The target is the catalytic chain of chloroplast ferredoxin-thioredoxin reductase, the enzyme that passes electrons from ferredoxin to thioredoxins. The site combines a hydrophobic helix face with loops and short helices rich in charged and aromatic residues.

Target sequence: MKALQASTSYSFFSKSSSATLQRRTHRPQCVILSKVEPSDKSVEIMRKFSEQYARKSGTYFCVDKGVTSVVIKGLAEHKDSLGAPLCPCRYYDDKAAEATQGFWNCPCVPMRERKECHCMLFLTPENDFAGKDQTIGLDEIREVTANM

Starting antibody Fv: VH: EVQLQQSGPELVQPGASVKISCKTSGYDSILMTYHWVKQSHGKSLEWIGGIFLLRGLTSYKQSFKDKATLTVDKSSSTAYMELNSLTSEDSAVYYCATNHLAYWGQGTLVTVSA VL: DILLTQSPAILSVSPGERVSFSCRASQSIGKNVHWFQQRINGSPRLLIEYASRSLSGIPSRFSGSGSGTDFTLTINSVESEDIADYYCQQSSSQPPTFGSGTKLEIK

This is the structural model for those sequences.
Amino acid sequence: MKALQASTSYSFFSKSSSATLQRRTHRPQCVILSKVEPSDKSVEIMRKFSEQYARKSGTYFCVDKGVTSVVIKGLAEHKDSLGAPLCPCRYYDDKAAEATQGFWNCPCVPMRERKECHCMLFLTPENDFAGKDQTIGLDEIREVTANM
Amino acid sequence: EVQLQQSGPELVQPGASVKISCKTSGYDSILMTYHWVKQSHGKSLEWIGGIFLLRGLTSYKQSFKDKATLTVDKSSSTAYMELNSLTSEDSAVYYCATNHLAYWGQGTLVTVSA
Amino acid sequence: DILLTQSPAILSVSPGERVSFSCRASQSIGKNVHWFQQRINGSPRLLIEYASRSLSGIPSRFSGSGSGTDFTLTINSVESEDIADYYCQQSSSQPPTFGSGTKLEIK
């Protein structure tokens, strides 16, 4: 098995419109668009959830904790904006409808059924990108994503 | 609204290299994954490999590991595929696609001729 | 590699007819099959993921079914805009693979 999990490249099938993530930085309007930052509370909730679920499912975070950190913040932002931890690694035409349906709410149906995580948040041990960690600190998330 | 714009057609000599670009607009996520797919004339689709925009993590189909090199430019939301040592068997339309293969570029025709 | 066999290679139907596309996997892949439409001179378009989940914006006349090794894409009332090639694709095992395709023609 190469650098790609069996599931990741194909599991991101969606026609949904873009997230409410930061404004378009390449549009030089008079208003500077800012990133939408998740609340500290939601980041901590998703951080703890991710640690607990990695242990429960026997999966590991990515060797590159930058990936782990960005995904946890994406889940937290969706929790804040949608009321559910909709997978941040898919494009959705209608995020609110998807969050209500729940198929892609983390841990998504593919992850619960087959350990298939499109975000590389939860990786099986045989995955080339799987690290050895099932823990990640809040300060680590903040530090790694500070310059992103 | 999501669009992937690929670079234009390439006519190249055997043994040369070509670099195809794929620029994304209308979807602003650093968690984007690009995939590259080959379609030879009259044949089905064949996955080449994929690359994760945020960290440049790559995966390749084994048969393309020595043929294709995938890179990304995060600042421009642009993915690249370089094909080396071209032969007539590399003549095809090459597509890029985003996460989960939901959005595809228009394709880039590569023709390798003497 | 997992082989996906699509049959028949060509389906020729009249407008309004129901049509079904067959995809058979060389081994069990659960529901890890996805369906694409490719119109002439066009790029592939994802219609159905995970055997039966329709994407937002896909006409309701398209549906998918199956599990294991046998999968079906159905158009319950064919329209002229449905003239295209249809491919199945599996995501169960690396490398991901596509079927050989079925061409839909309208008489």

Numbering runs sequentially along each chain, and residues given without a heavy-chain or light-chain label belong to the target. At the start, the heavy chain covers V67, V70, P88 to Y91, M120 and F129, while the light chain meets R90, F103, W104, R114 and E116. All structures and binding changes here are computed predictions, not measurements.

## Variant 1

The changes are heavy-chain G26→N and Y27→H in CDR-H1, and L57→V in CDR-H2. The glycine has no steady partner, the tyrosine rests against Y91, and the leucine covers M120 and F129. In the prediction, the set appears highly detrimental to binding and is dropped. The pose moves, the histidine only grazes Y91, and the valine keeps F129 but loses M120. Reduced packing is a likely cause, though no single change can be blamed.

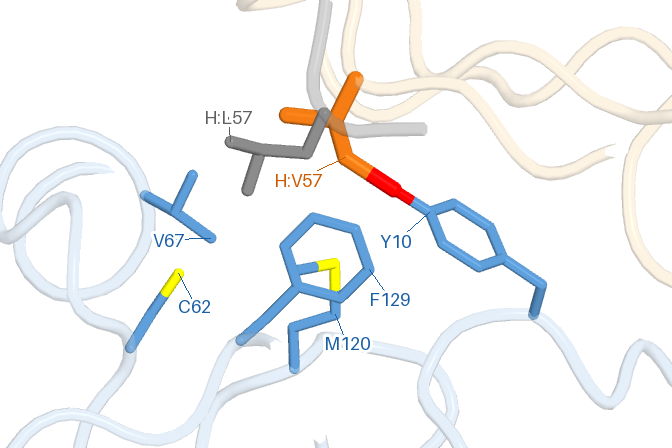
Heavy-chain L57→V near V67, M120 and F129, with the old side chain gray, the new one orange and target residues blue. Each close-up shows one of several predicted models, with close polar atoms joined by dashes; the description keeps to bonds found in a majority of the models.

## Variant 2

Heavy-chain L101→S in CDR-H3 joins light-chain E49→D in the framework and Y50→I in CDR-L2. The leucine brushes F12, and the glutamate forms a salt bridge with R90. The tyrosine lies against F103, W104, P110, R114 and E116, hydrogen-bonding to E116 and H118. Binding-wise, the variant is predicted to be severely impaired, so the starting design stays. The antibody cannot be placed reliably, leaving its contacts unknown. Aspartate may fall short of R90, and isoleucine offers neither ring nor hydroxyl.

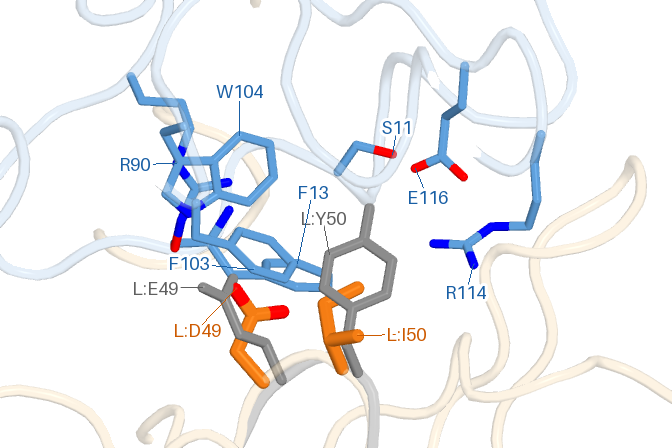
Light-chain Y50→I and E49→D, laid onto the earlier pose, near R90, F103, W104, R114 and E116.

## Variant 3

Light-chain N32→S shortens a CDR-L1 residue that touches and hydrogen-bonds to R114. Note that this change is expected to strengthen the complex, and it enters the running best. In an adjusted pose, serine hydrogen-bonds to E116 instead. A small hydroxyl donor probably suits that carboxylate.

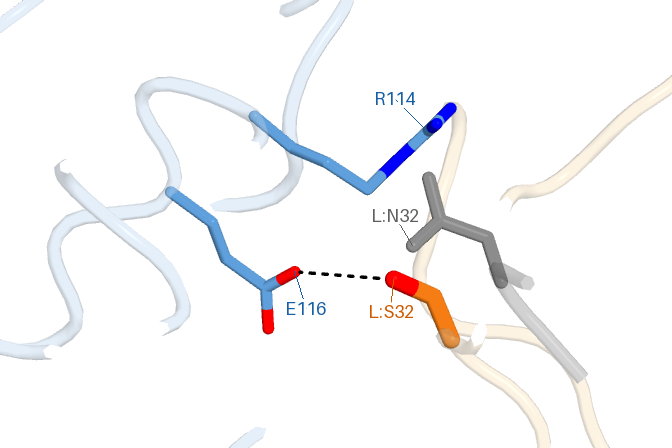
Light-chain N32→S beside R114 and E116.

## Variant 4

Heavy-chain H100→F replaces a CDR-H3 histidine that now leans on K15 and R90. Against the target, the variant shows a computed gain in affinity and becomes the running best. The antibody resettles with phenylalanine against R90, W104 and H118. The less polar ring may fit among these side chains better than histidine does.

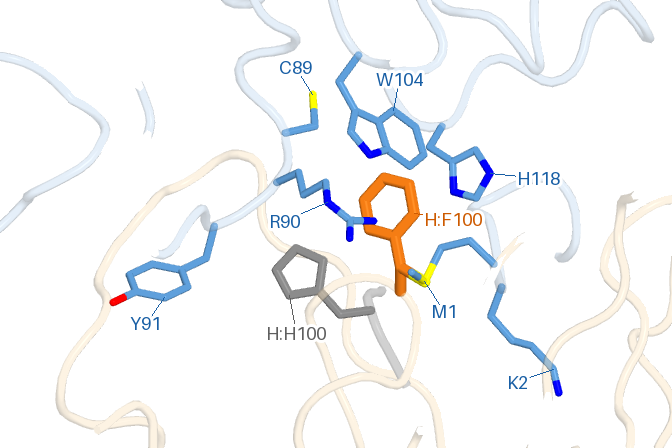
Heavy-chain H100→F among R90, W104 and H118.

## Variant 5

Light-chain G30→D puts an acid in CDR-L1, where glycine only skims R114. The change appears detrimental to predicted binding and is not kept. Aspartate also just skims R114, but the pose moves: light-chain S32 and S91 lose their hydrogen bonds to E116, and heavy-chain F100 leaves W104. Repulsion from E113 and E116, or lost backbone flexibility, may displace the loop.

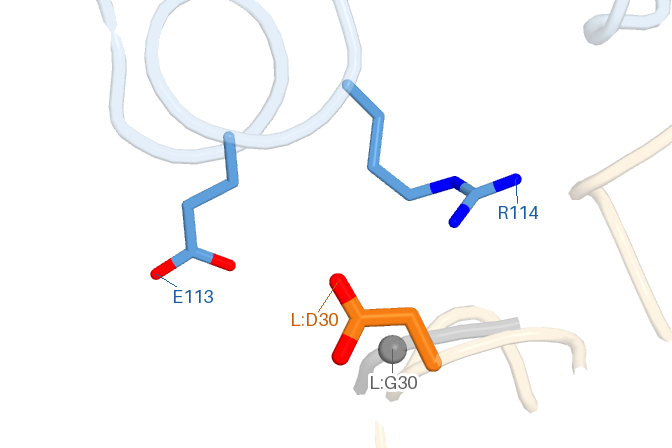
Light-chain G30→D near E113 and R114.

## Variant 6

Heavy-chain L57→Q, S59→H and F100→Y come together. The leucine contacts F129, the serine grazes S9, and the phenylalanine sits against R90, W104 and H118. Modelled binding is greatly impaired, and the running best stands. Glutamine keeps F129 and histidine finds no steady partner. Tyrosine retains the ring's contacts, reaches S14 and K15, and hydrogen-bonds to H118. However, the shifted pose separates heavy-chain R55 from V67 and breaks the hydrogen bonds from heavy-chain N99 to Y91 and light-chain S32 to E116. These losses plausibly outweigh the local gains.

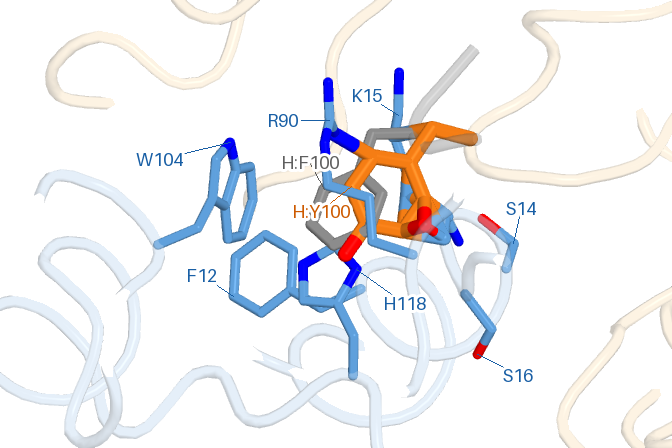
Heavy-chain F100→Y with S14, K15, R90, W104 and H118.

## Variant 7

Heavy-chain N99→Y enlarges a CDR-H3 residue that touches Y91 and hydrogen-bonds to its backbone. This is expected to weaken the complex greatly, so asparagine stays. Tyrosine lies along C89, R90 and Y91 without that bond. Light-chain E49 gains a hydrogen bond to W104, but heavy-chain F100 loses R90 and W104. The bulky ring probably pushes its neighbour out of place.

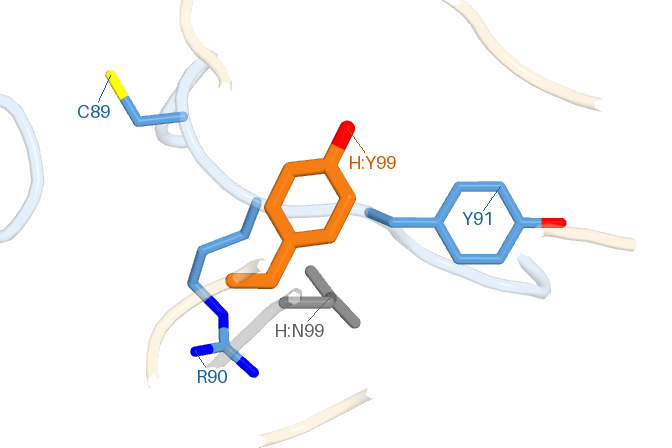
Heavy-chain N99→Y beside C89, R90 and Y91.

## Variant 8

Heavy-chain T33→G and S59→Y accompany light-chain I29→V. The threonine, in CDR-H1, has no steady contact, while the serine grazes S9 and the isoleucine grazes R114. The computed result is a large loss in affinity, and the set is discarded. Tyrosine reaches F129, while the other changed positions gain nothing. In the new pose, heavy-chain L31 loses C89, heavy-chain L54 loses V67, and heavy-chain N99 switches its hydrogen bond from Y91 to C89. Loosened hydrophobic packing may explain the loss.

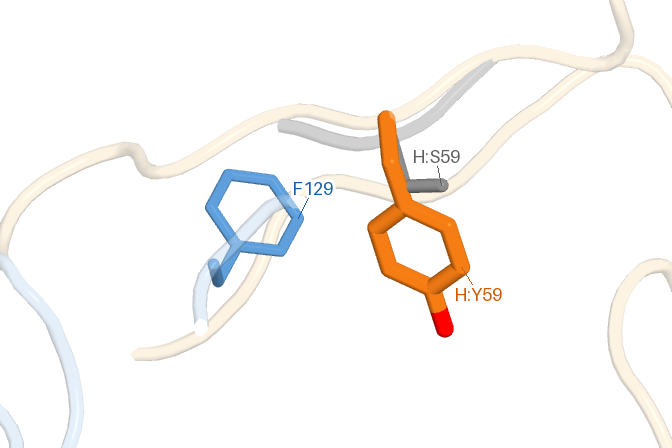
Heavy-chain S59→Y beside F129, with the old binder laid onto the new pose.

## Variant 9

Heavy-chain T33→R and F52→L join light-chain P95→K in CDR-L3. The threonine lacks a partner, the phenylalanine rests on V67, and the proline brushes S9. The combination appears beneficial to predicted binding and becomes the running best. Leucine keeps V67, arginine grazes M120 and F129, and lysine just reaches D128. As the pose adjusts, heavy-chain S59 meets F129 and light-chain Q94 hydrogen-bonds to the D128 backbone. R114 trades a hydrogen bond with light-chain S32 for one with light-chain S92. The gain may come from this repositioning, and no change can be credited alone.

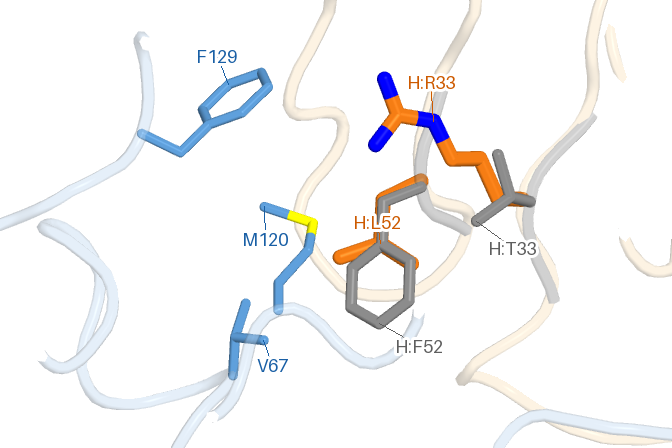
Heavy-chain F52→L and T33→R near V67, M120 and F129, with the old binder laid onto the new pose.

## Variant 10

Light-chain S92→N replaces the CDR-L3 serine that hydrogen-bonds to R114. Binding-wise, the prediction is essentially unchanged, and serine stays. Asparagine makes only glancing contact with R114 and E116, which suggests that this hydrogen bond is dispensable.

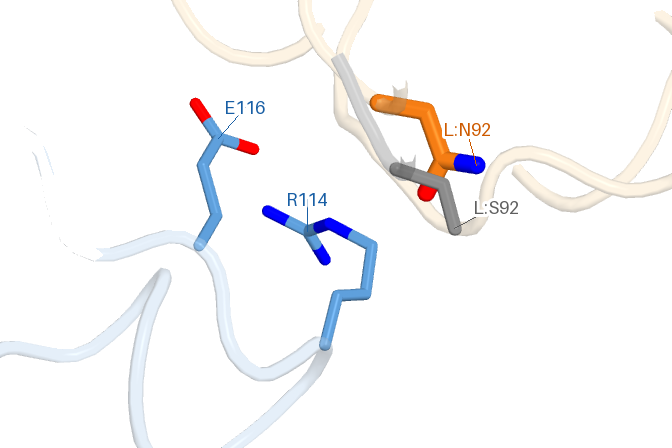
Light-chain S92→N near R114 and E116.

## Variant 11

The changes are heavy-chain R33→T, N99→Q and F100→D. The arginine grazes M120 and F129, the asparagine bonds to the Y91 backbone, and the phenylalanine now contacts R90 and H118. The set is expected to leave the complex about as stable and is not adopted. Threonine has no steady contact, glutamine hydrogen-bonds to the backbone at C89 and H118, and aspartate forms a salt bridge with R90. These polar contacts may compensate for the missing ring.

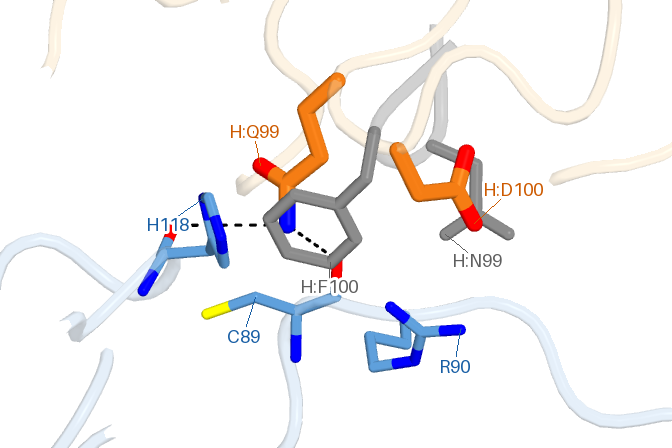
Heavy-chain N99→Q and F100→D near C89, R90 and H118, with the old binder laid onto the new pose.

## Variant 12

Heavy-chain Y27→I, L52→I and F100→L span the three heavy-chain loops. The tyrosine touches Y91 and bonds to the R90 backbone, the leucine meets V67, and the phenylalanine meets R90 and H118. Computed affinity shows no clear change, so the running best remains. Heavy-chain I27 has no steady contact, heavy-chain I52 meets M120, and heavy-chain L100 fits against R90, W104 and H118. Light-chain E49 also gains a hydrogen bond to W104, so gains and losses may cancel.

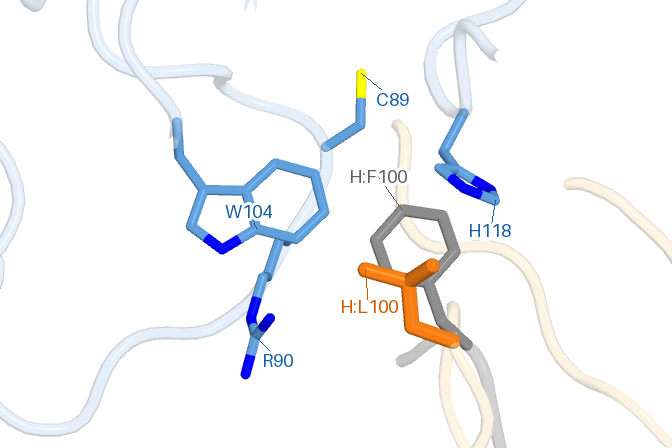
Heavy-chain F100→L among C89, R90, W104 and H118.

## Variant 13

Heavy-chain G26→Y accompanies light-chain S56→I and S91→Y. The glycine brushes Y91, the first serine brushes D93, and the second hydrogen-bonds to E116. The set appears inconsequential for predicted binding and is not kept. Of the new residues, only light-chain Y91 engages the target, at H118. Light-chain Y50 loses W104 and E116, perhaps offset by a new salt bridge between light-chain K31 and E113.

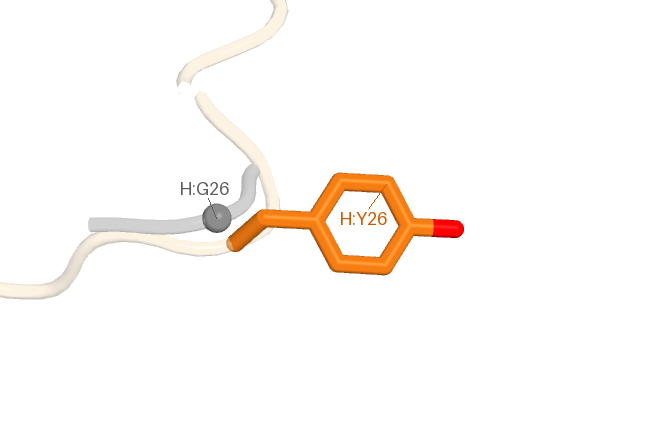
Heavy-chain G26→Y, with the old binder laid onto the new pose and no target residue close enough to draw.

## Variant 14

Heavy-chain F100→Y now comes alone, replacing the ring that contacts R90 and H118. Modelled binding is about the same, and phenylalanine stays. Tyrosine keeps H118 but not R90. This tolerance hints that the CDR-H2 changes drove the loss in variant 6, although the surrounding design differs.

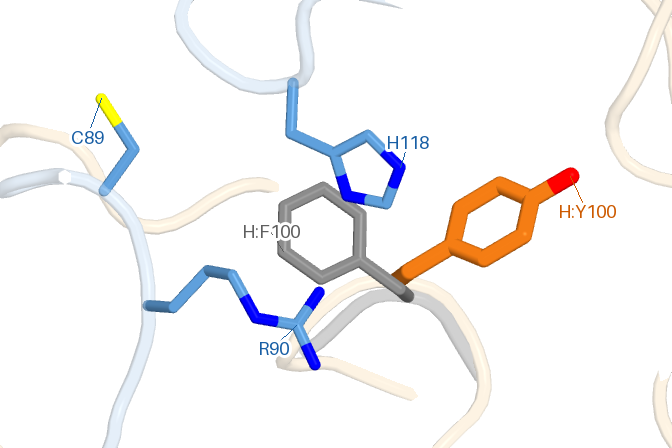
Heavy-chain F100→Y near C89, R90 and H118.

## Variant 15

Heavy-chain G26→R adds a positive charge where glycine skims Y91. The strength of the complex is expected to stay much the same, and the change is not adopted. Arginine finds no steady partner, probably because it lies at the rim. Heavy-chain E1 approaches the like-charged D93 and light-chain Q94 loses its packing against D128, at no evident cost.

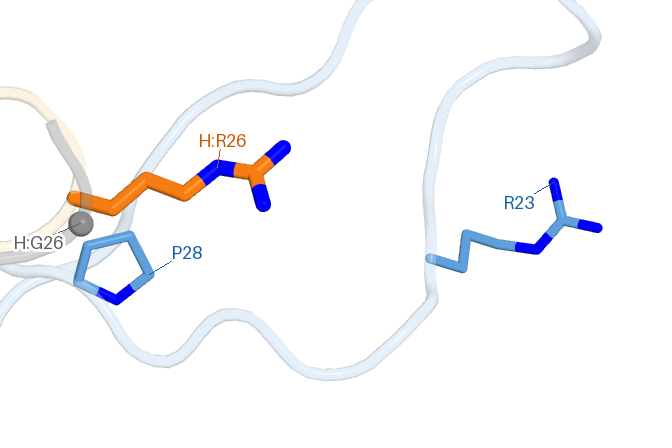
Heavy-chain G26→R near R23 and P28.

## Variant 16

Heavy-chain D28→Q neutralizes a CDR-H1 residue with no steady target contact. The predicted result is no appreciable change in affinity, so aspartate stays. Glutamine merely grazes F13, and light-chain Q94 again loses its packing against D128. The changed position seems peripheral.

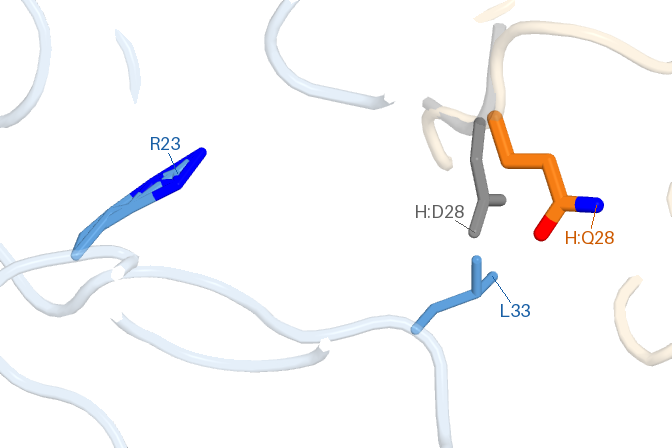
Heavy-chain D28→Q near R23 and L33.

## What the target wants

The overall best is variant 9, carrying heavy-chain T33→R, F52→L and H100→F with light-chain N32→S and P95→K. It is predicted to bind far better than the start, with a confidently modelled interface.

Final design: VH: EVQLQQSGPELVQPGASVKISCKTSGYDSILMRYHWVKQSHGKSLEWIGGILLLRGLTSYKQSFKDKATLTVDKSSSTAYMELNSLTSEDSAVYYCATNFLAYWGQGTLVTVSA VL: DILLTQSPAILSVSPGERVSFSCRASQSIGKSVHWFQQRINGSPRLLIEYASRSLSGIPSRFSGSGSGTDFTLTINSVESEDIADYYCQQSSSQKPTFGSGTKLEIK

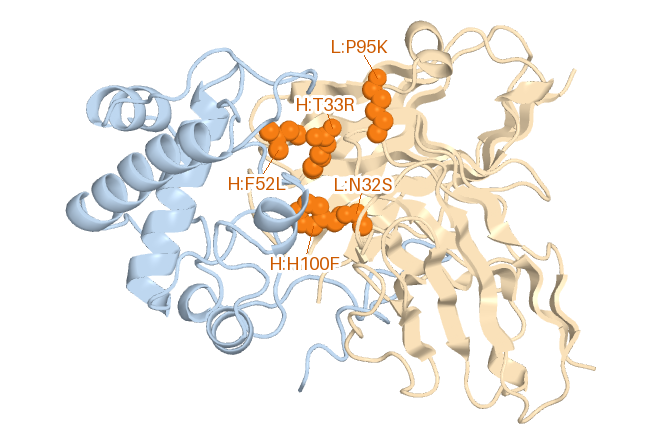
The final complex, with the target pale blue, the binder pale orange and side chains that differ from the start as orange spheres.

The predictions favor hydrophobic side chains at heavy-chain 30, 31, 52 and 54 over V67 and V70, and leucine at heavy-chain 57 against F129. Salt bridges flank this patch, from heavy-chain R55 to D64 and light-chain E49 to R90. In CDR-H3, they favor an amide at heavy-chain 99 that can bond to the target's backbone. At heavy-chain 100, phenylalanine outperforms histidine and tyrosine does about as well, while leucine and aspartate are tolerated in the combinations tried. Around E116, they favor serine at light-chain 32, with light-chain Y50 spanning F103, W104 and P110.

The changes to avoid are a bulky ring at heavy-chain 99 and an acid at light-chain 30. Replacing light-chain E49 and Y50 or heavy-chain L57 also looks risky, though that evidence comes only from combined changes. Heavy-chain 26 and 28 and light-chain 92 offer little predicted gain. Throughout, a new local contact has to be weighed against what it displaces elsewhere.